User: The target is immunity protein 7 of a polymorphic toxin system, from Actinomycetes.

Target sequence: MGMYASIRGWLEIDFAQRADAERIIEQNRHELYSGGWAFPSRPFNWSLYLFYGGDIRRGELPWLREQVEQLAGMPPVDEDDDWPSGLFVVTAEDQDGARMWQVRQATVTELPAPGLSWLDE

Starting nanobody sequence: QVQLQESGGGLVQPGGSLRLSCAASGFNFEFYAMSWVRQAPEKGLEWVSTIAGNGKGSYYKDSVKGRFTVSRDNAKNTLYLQMNSLKPEDAAQYYCARSLVLTNGKIDEEELLRGQGTQVTVSS

Modelled complex:
């Protein structure tokens, strides 16, 4: 019997990065779990948010993690060094406490997420 | 299978230059940022430089800025590091890595996908 993980996360990207993000998501398409990616239907102001939400088989976490790494590596926009940035909270039944994947400067940092264990209650 | 193989290391005098290469296979190279990390004897892994997946964006550790240039050729699945004005403190085993991964603020040696490395030695 497979275990599940819950992911609640987002990346803040530039509108110029949208096409690259869509290409990465499509190249890594999973029949069910790619449906967890979402852009706002009517984005506004200067930032585009790309959300992920869903409960996925624990064995598919590497599939999602590799996409987050690819998205993190999208080139920054202009000289402002606007790399994608974001946070993914990961909880699972067999995991001791919540974890987060922090995305900054093409780097994924895995950290404990104390005070968020209630998310899997 | 992800494979990364570094080459181009060697012995140089202070002030010399070297160009490192990293051949990549087994993954969609253009979709990943690539990094150079290095390890001096009896020390931990130290980040050197990172370049975006399409090569249009890079950044460097302060101590190598202006001396080192990271580049990539996505048609050849190859990452490069041009090292100029080499100093004794640059001597290390150099690794290329797919994406930089940290756990608790340190390079995660277990999760980091890297090659076997190439040695750079700087001595008079």
């Amino acid at each position: 019997m497979g275990m599940y993980a819950s992911i609640r996360g987002w990346l803040e990207i530039d509108f110029a990065q949208r096409a690259d993000a869509e290409r990465i998501i499509e190249q890594n398409r999973h029949e069910l779990y790619s449906g967890g990616w979402a852009f706002p239907s009517r984005p506004f102001n200067w930032s585009l948010y790309l959300f992920y939400g869903g409960d996925i088989r624990r064995g598919e976490l590497p599939w999602l993690r590799e996409q987050v790494e690819q998205l993190a590596g999208m080139p920054p926009v202009d000289e402002d060094d606007d790399w994608p940035s974001g946070l993914f909270v990961v909880t699972a039944e067999d995991q001791d406490g919540a974890r987060m994947w922090q995305v900054r400067q093409a780097t994924v940092t895995e950290l404990p997420a104390p005070g968020l264990s209630w998310l899997d209650e | 299978q992800v494979q990364l193989q570094e080459s181009g290391g060697g012995l140089v005098q202070p002030g010399g230059s070297l160009r490192l290469s990293c051949a990549a296979s087994g993954f969609n190279f253009e979709f990943y940022a690539m990094s150079w990390v290095r390890q001096a004897p009896e020390k931990g892994l130290e980040w050197v430089s990172t370049i975006a997946g399409n090569g249009k964006g890079s950044y460097y550790k302060d101590s190598v800025k202006g001396r080192f240039t990271v580049s990539r050729d996505n048609a050849k699945n190859t990452l490069y590091l041009q090292m100029n004005s080499l100093k004794p403190e640059d001597a290390a085993q150099y690794y290329c890595a797919r994406s930089l991964v940290l756990t608790n603020g340190k390079i995660d040696e277990e999760e980091l996908l890297r090659g076997q490395g190439t040695q750079v030695t700087v001595s008079s």

All structures and outcomes here are computed predictions, with no experimental support. How does the binder change L100F fare?

Model: It ranks far worse than the starting design, which remains the parent. In CDR3, Leu100 rests against target Thr107 and forms a backbone hydrogen bond with target Val108. The mutant cannot be placed reliably on the target, so its contacts are unknown; the ring may be too bulky beside this strand.

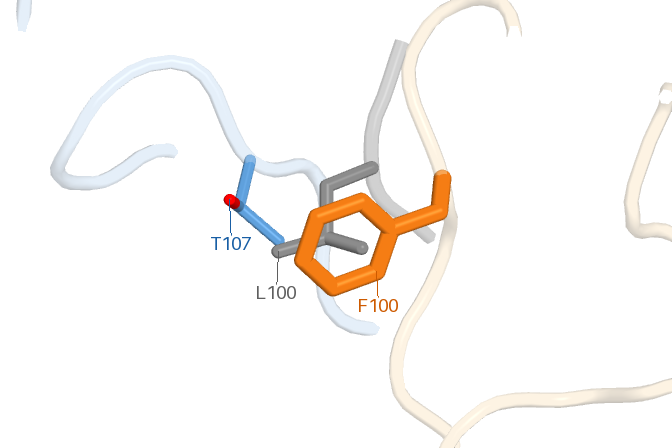
L100F near target Thr107, with the old side chain gray, the new one orange and the target's residues blue. Throughout, dashed lines are the polar contacts of just the one model drawn; some don't hold up in repeat predictions, and the text doesn't count them.

User: What about N104D?

Model: This mutant is favored by the calculation and becomes the parent. Asn104, in CDR3, makes a backbone hydrogen bond with target Glu110. Aspartate keeps it and adds a salt bridge to target Arg99, suggesting that negative charge suits this spot.

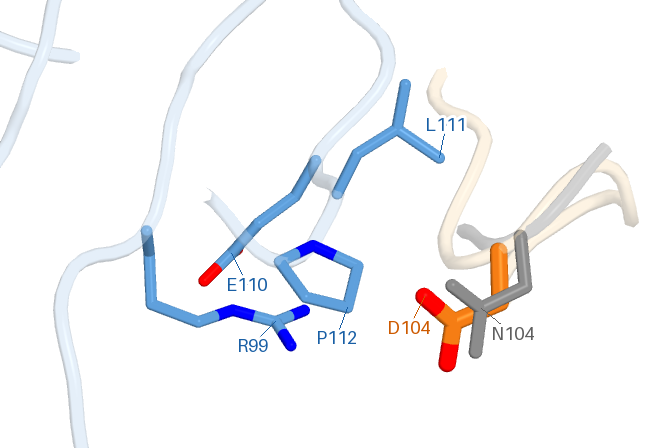
N104D beside target Arg99, Glu110, Leu111 and Pro112.

User: And G53S, in CDR2?

Model: It is predicted to stabilize the complex and is carried forward. Gly53 bonds to target Gly73, backbone to backbone. Serine preserves that link while its hydroxyl also reaches the Gly73 backbone, probably securing the loop with little added bulk.

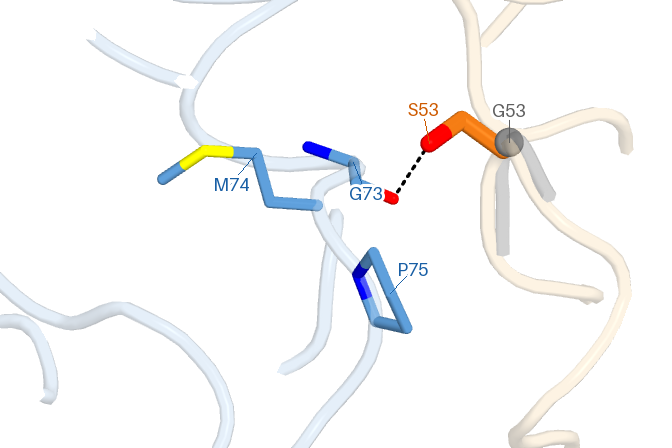
G53S with target Gly73, Met74 and Pro75.

User: What does F31W do?

Model: It ranks about the same, so the parent stays. In CDR1, Phe31 lies against Arg23, Gln27 and Gln70 on the target's helices. Tryptophan keeps the glutamine contacts but loses Arg23, and the larger ring brings no evident advantage.

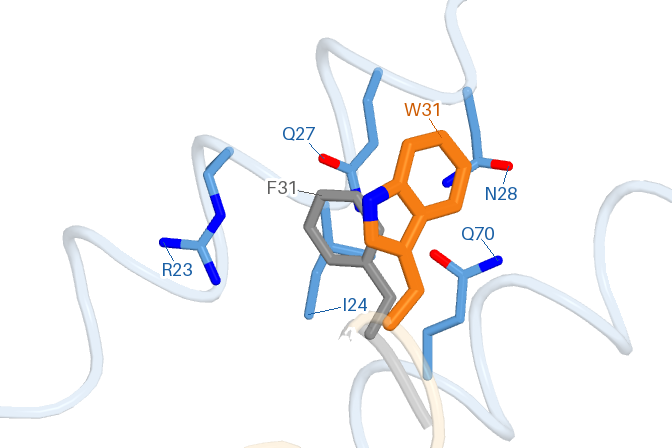
F31W among target Arg23, Ile24, Gln27, Asn28 and Gln70.

User: How does T50N compare?

Model: The calculation strongly disfavors it, and it is dropped. Thr50, in CDR2, only grazes target Ala106. Asparagine gains hydrogen bonds to target Thr107 and the backbone of target Gln105, but binder Tyr59 loses its packing against target Trp83. That aromatic contact may be worth more than the new polar ones.

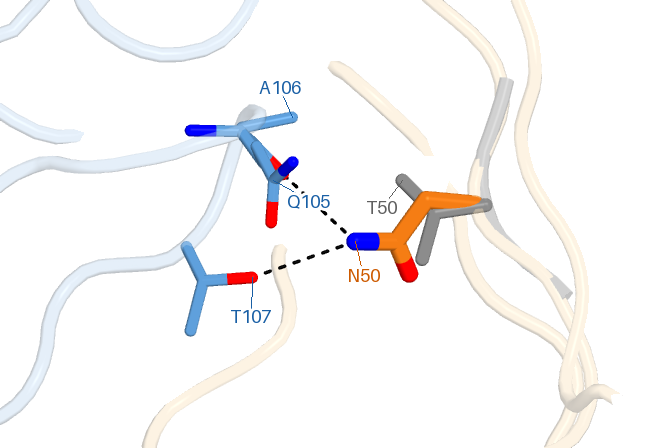
T50N near target Gln105, Ala106 and Thr107.

User: What happens with S53K?

Model: It is expected to reduce affinity, so Ser53 stays. Lysine keeps the backbone bond to target Gly73, lies along Gly73 and Met74, and forms a salt bridge with target Asp20. However, the hydroxyl's hydrogen bond disappears, and binder Phe31 loses contact with target Arg23. These losses seem to outweigh the new charge pair.

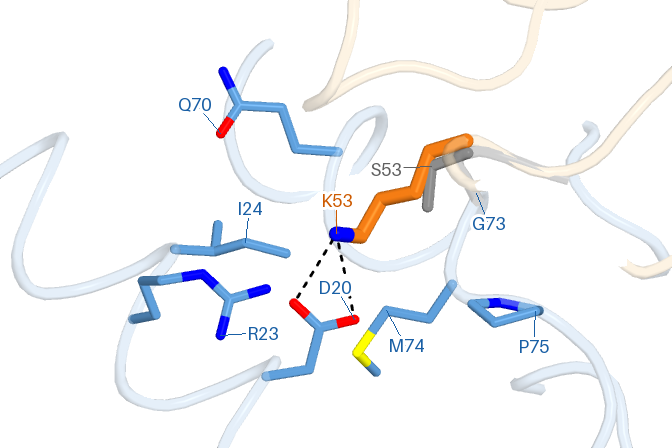
S53K with target Asp20, Arg23, Gly73 and Met74.

User: And Y32F, in CDR1?

Model: Predicted affinity is essentially unchanged, and the parent keeps Tyr32. Tyrosine sits against target Glu69 and Gln70, hydrogen-bonding to the latter. Phenylalanine lacks that bond and contacts target Glu66 and Gln70, while binder Arg98 gains packing against Glu66. The hydroxyl appears dispensable when the ring remains.

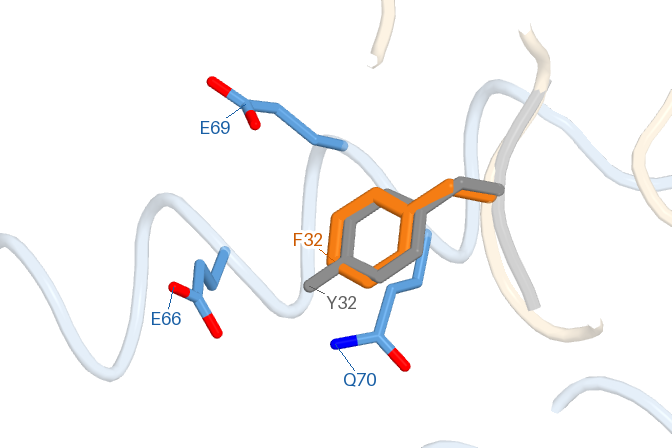
Y32F beside target Glu66, Glu69 and Gln70.

User: How does D104E fare?

Model: It ranks level with the parent and is not adopted. The backbone bond to target Glu110 persists, but the longer side chain trades the salt bridge with target Arg99 for contact with target Pro112. That contact may compensate, or negative charge near Arg99 may suffice without direct pairing.

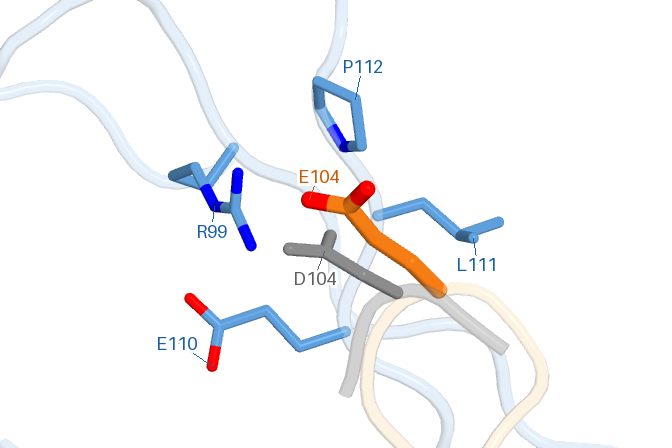
D104E near target Arg99, Glu110 and Pro112.

User: What about V101L, in CDR3?

Model: This change is expected to enhance affinity, and the mutant becomes the parent. Valine merely brushes target Arg65, Glu69 and Val108, whereas leucine reaches far enough to pack against Glu69 and Val108. Binder Ser99 also gains a hydrogen bond to target Glu69, and binder Glu111 a salt bridge to target Arg65. Filling the space between helix and strand plausibly seats the whole loop better.

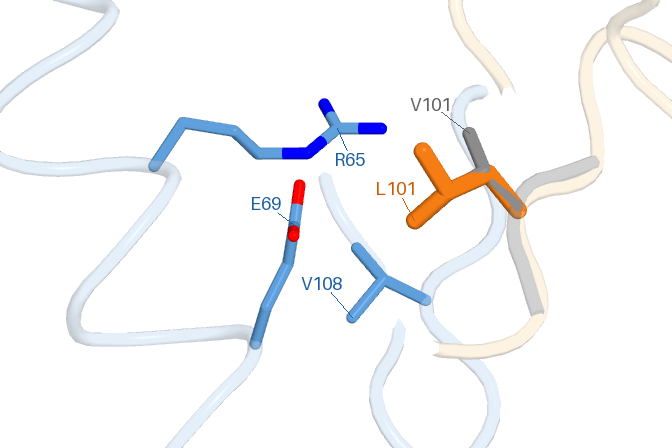
V101L with target Arg65, Glu69 and Val108.

User: What does L100P do?

Model: It is strongly disfavored by the calculation, so Leu100 stays. Leucine contacts target Thr107 and pairs with the backbone of target Val108, but the proline mutant yields no dependable binding arrangement to compare. Proline restricts the backbone and lacks an amide hydrogen, which could disrupt that pairing. Together with L100F, this suggests that both side-chain shape and backbone geometry matter.

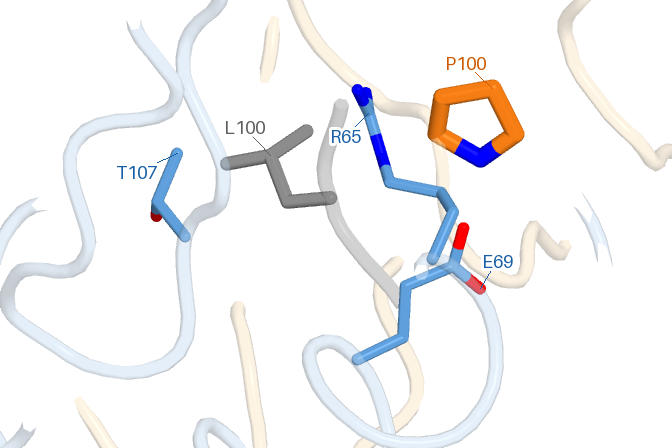
L100P overlaid on the parent's pose, near target Arg65, Glu69 and Thr107.

User: And E111D?

Model: The calculation has no clear preference, and the parent stands. Binder Glu111, in CDR3, forms a salt bridge with target Arg65 but also sits near the like-charged target Glu110. The shorter aspartate makes no persistent target contact, so losing an attraction and a repulsion may roughly cancel out.

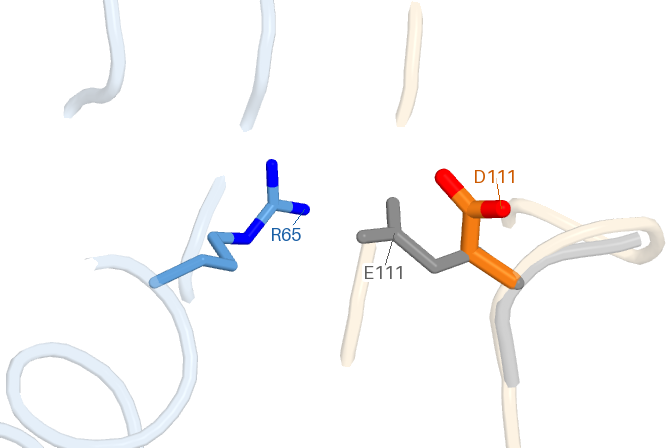
E111D and target Arg65.

User: How does D104Y compare?

Model: It ranks worse, and Asp104 is retained. Tyrosine keeps the backbone bond to target Glu110 and leans on target Leu111 and Pro112, but gives up the salt bridge to target Arg99. Since aspartate outranks both neutral residues and glutamate matches it, negative charge looks more useful here than extra packing.

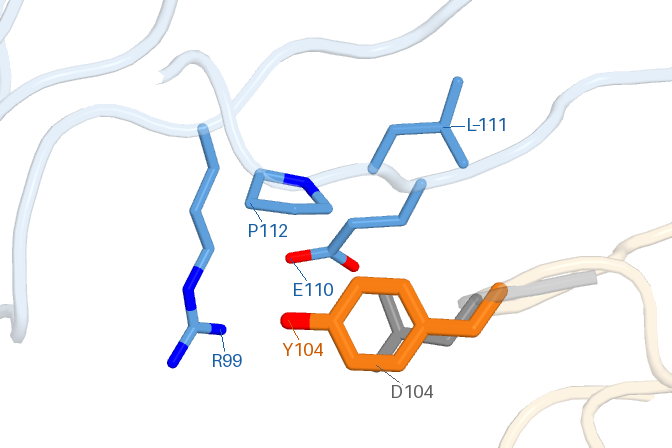
D104Y beside target Arg99, Glu110, Leu111 and Pro112.

User: What happens with K56Y?

Model: The complex is predicted to be about as stable as before, so Lys56 stays. At this CDR2 position, both lysine and tyrosine only skim target Pro75 and Pro76, which probably explains why such different side chains fare alike.

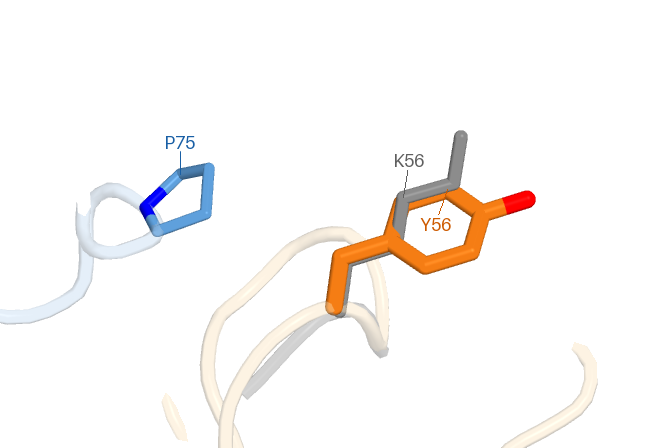
K56Y near target Pro75.

User: What about Y32V?

Model: It is predicted to destabilize the complex greatly and is set aside. Tyrosine's packing against target Glu69 and Gln70, and its hydrogen bond to Gln70, give way to a glancing contact with Gln70. Elsewhere, binder Tyr59 loses its hydrogen bonds to target Gln105 and Thr107, and binder Arg98 its salt bridge to target Glu69. Because phenylalanine is tolerated, the ring seems to support the wider interface in a way that valine cannot.

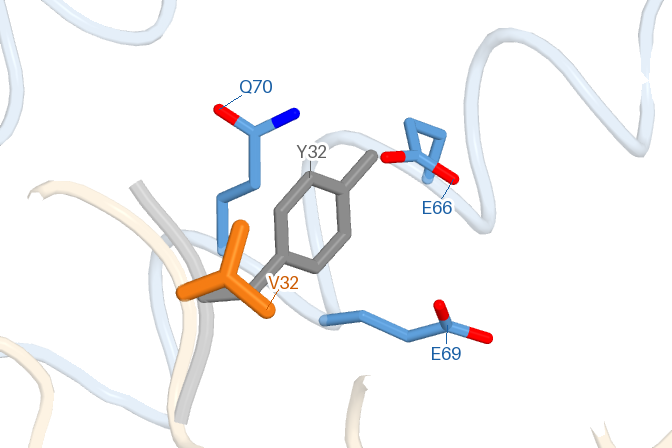
Y32V with target Glu66, Glu69 and Gln70.

User: And R98G?

Model: This change is expected to reduce affinity sharply, so the parent is kept. Arg98, in CDR3, forms salt bridges with target Glu66 and Glu69, while glycine makes no lasting target contact. Binder Tyr32 also loses its packing against Glu69, binder Ser99 its hydrogen bond to Glu69, and binder Leu101 its contact with target Val108. Arginine probably anchors this region to the acidic helix, and glycine's flexibility may add to the cost.

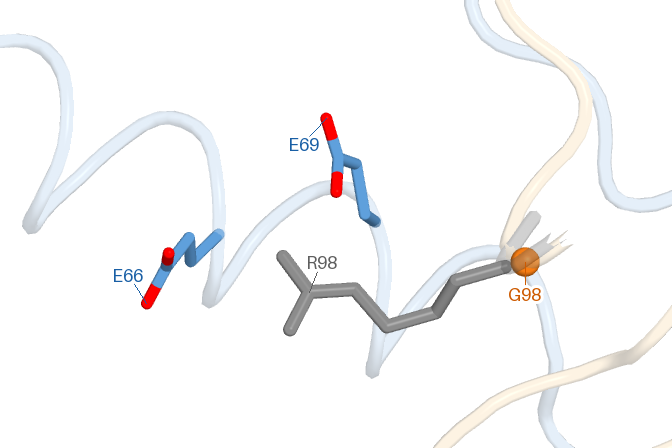
R98G beside target Glu66 and Glu69.

User: Which design ranks best overall?

Model: The mutant combining N104D, G53S and V101L. It ranks far better than the start, and its interface is predicted with confidence.

Its sequence: QVQLQESGGGLVQPGGSLRLSCAASGFNFEFYAMSWVRQAPEKGLEWVSTIASNGKGSYYKDSVKGRFTVSRDNAKNTLYLQMNSLKPEDAAQYYCARSLLLTDGKIDEEELLRGQGTQVTVSS

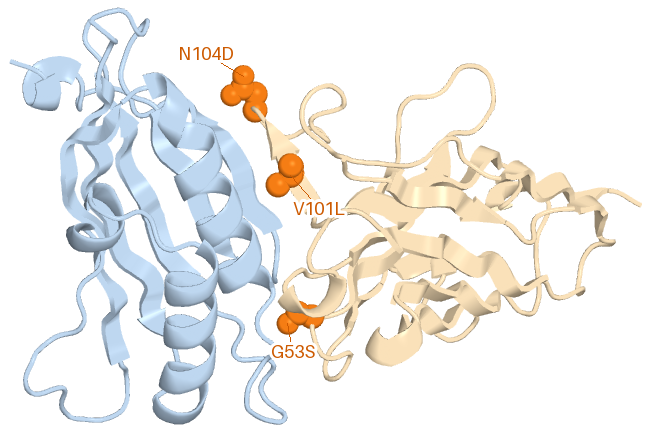
The whole final complex, with the target pale blue, the binder pale orange and the side chains changed by G53S, V101L and N104D as orange spheres.

User: What does this target want from a binder?

Model: The predictions favor a CDR3 whose backbone pairs with target Val108 and Glu110 through binder Leu100, Leu102 and position 104. They prefer an acidic side chain at 104, near target Arg99, and leucine at 101 to reach between the target's strand and helix. On that helix, Glu66 and Glu69 suit the positive charge of binder Arg98, supported by binder Ser99 and an aromatic ring at 32, with another at 31.

In CDR2, the favored arrangement has a small hydrogen-bonding serine at 53 facing target Gly73, binder Ala52 and Asn54 against target Pro75, and binder Tyr59 against target Trp83 and Gln105. Binder positions 56 and 111 tolerate the changes tried.

On the binder, the predictions argue against phenylalanine or proline at 100, valine at 32, glycine at 98 and asparagine at 50, and less strongly against lysine at 53 and tyrosine at 104. A new contact is not necessarily favored when it costs an existing one.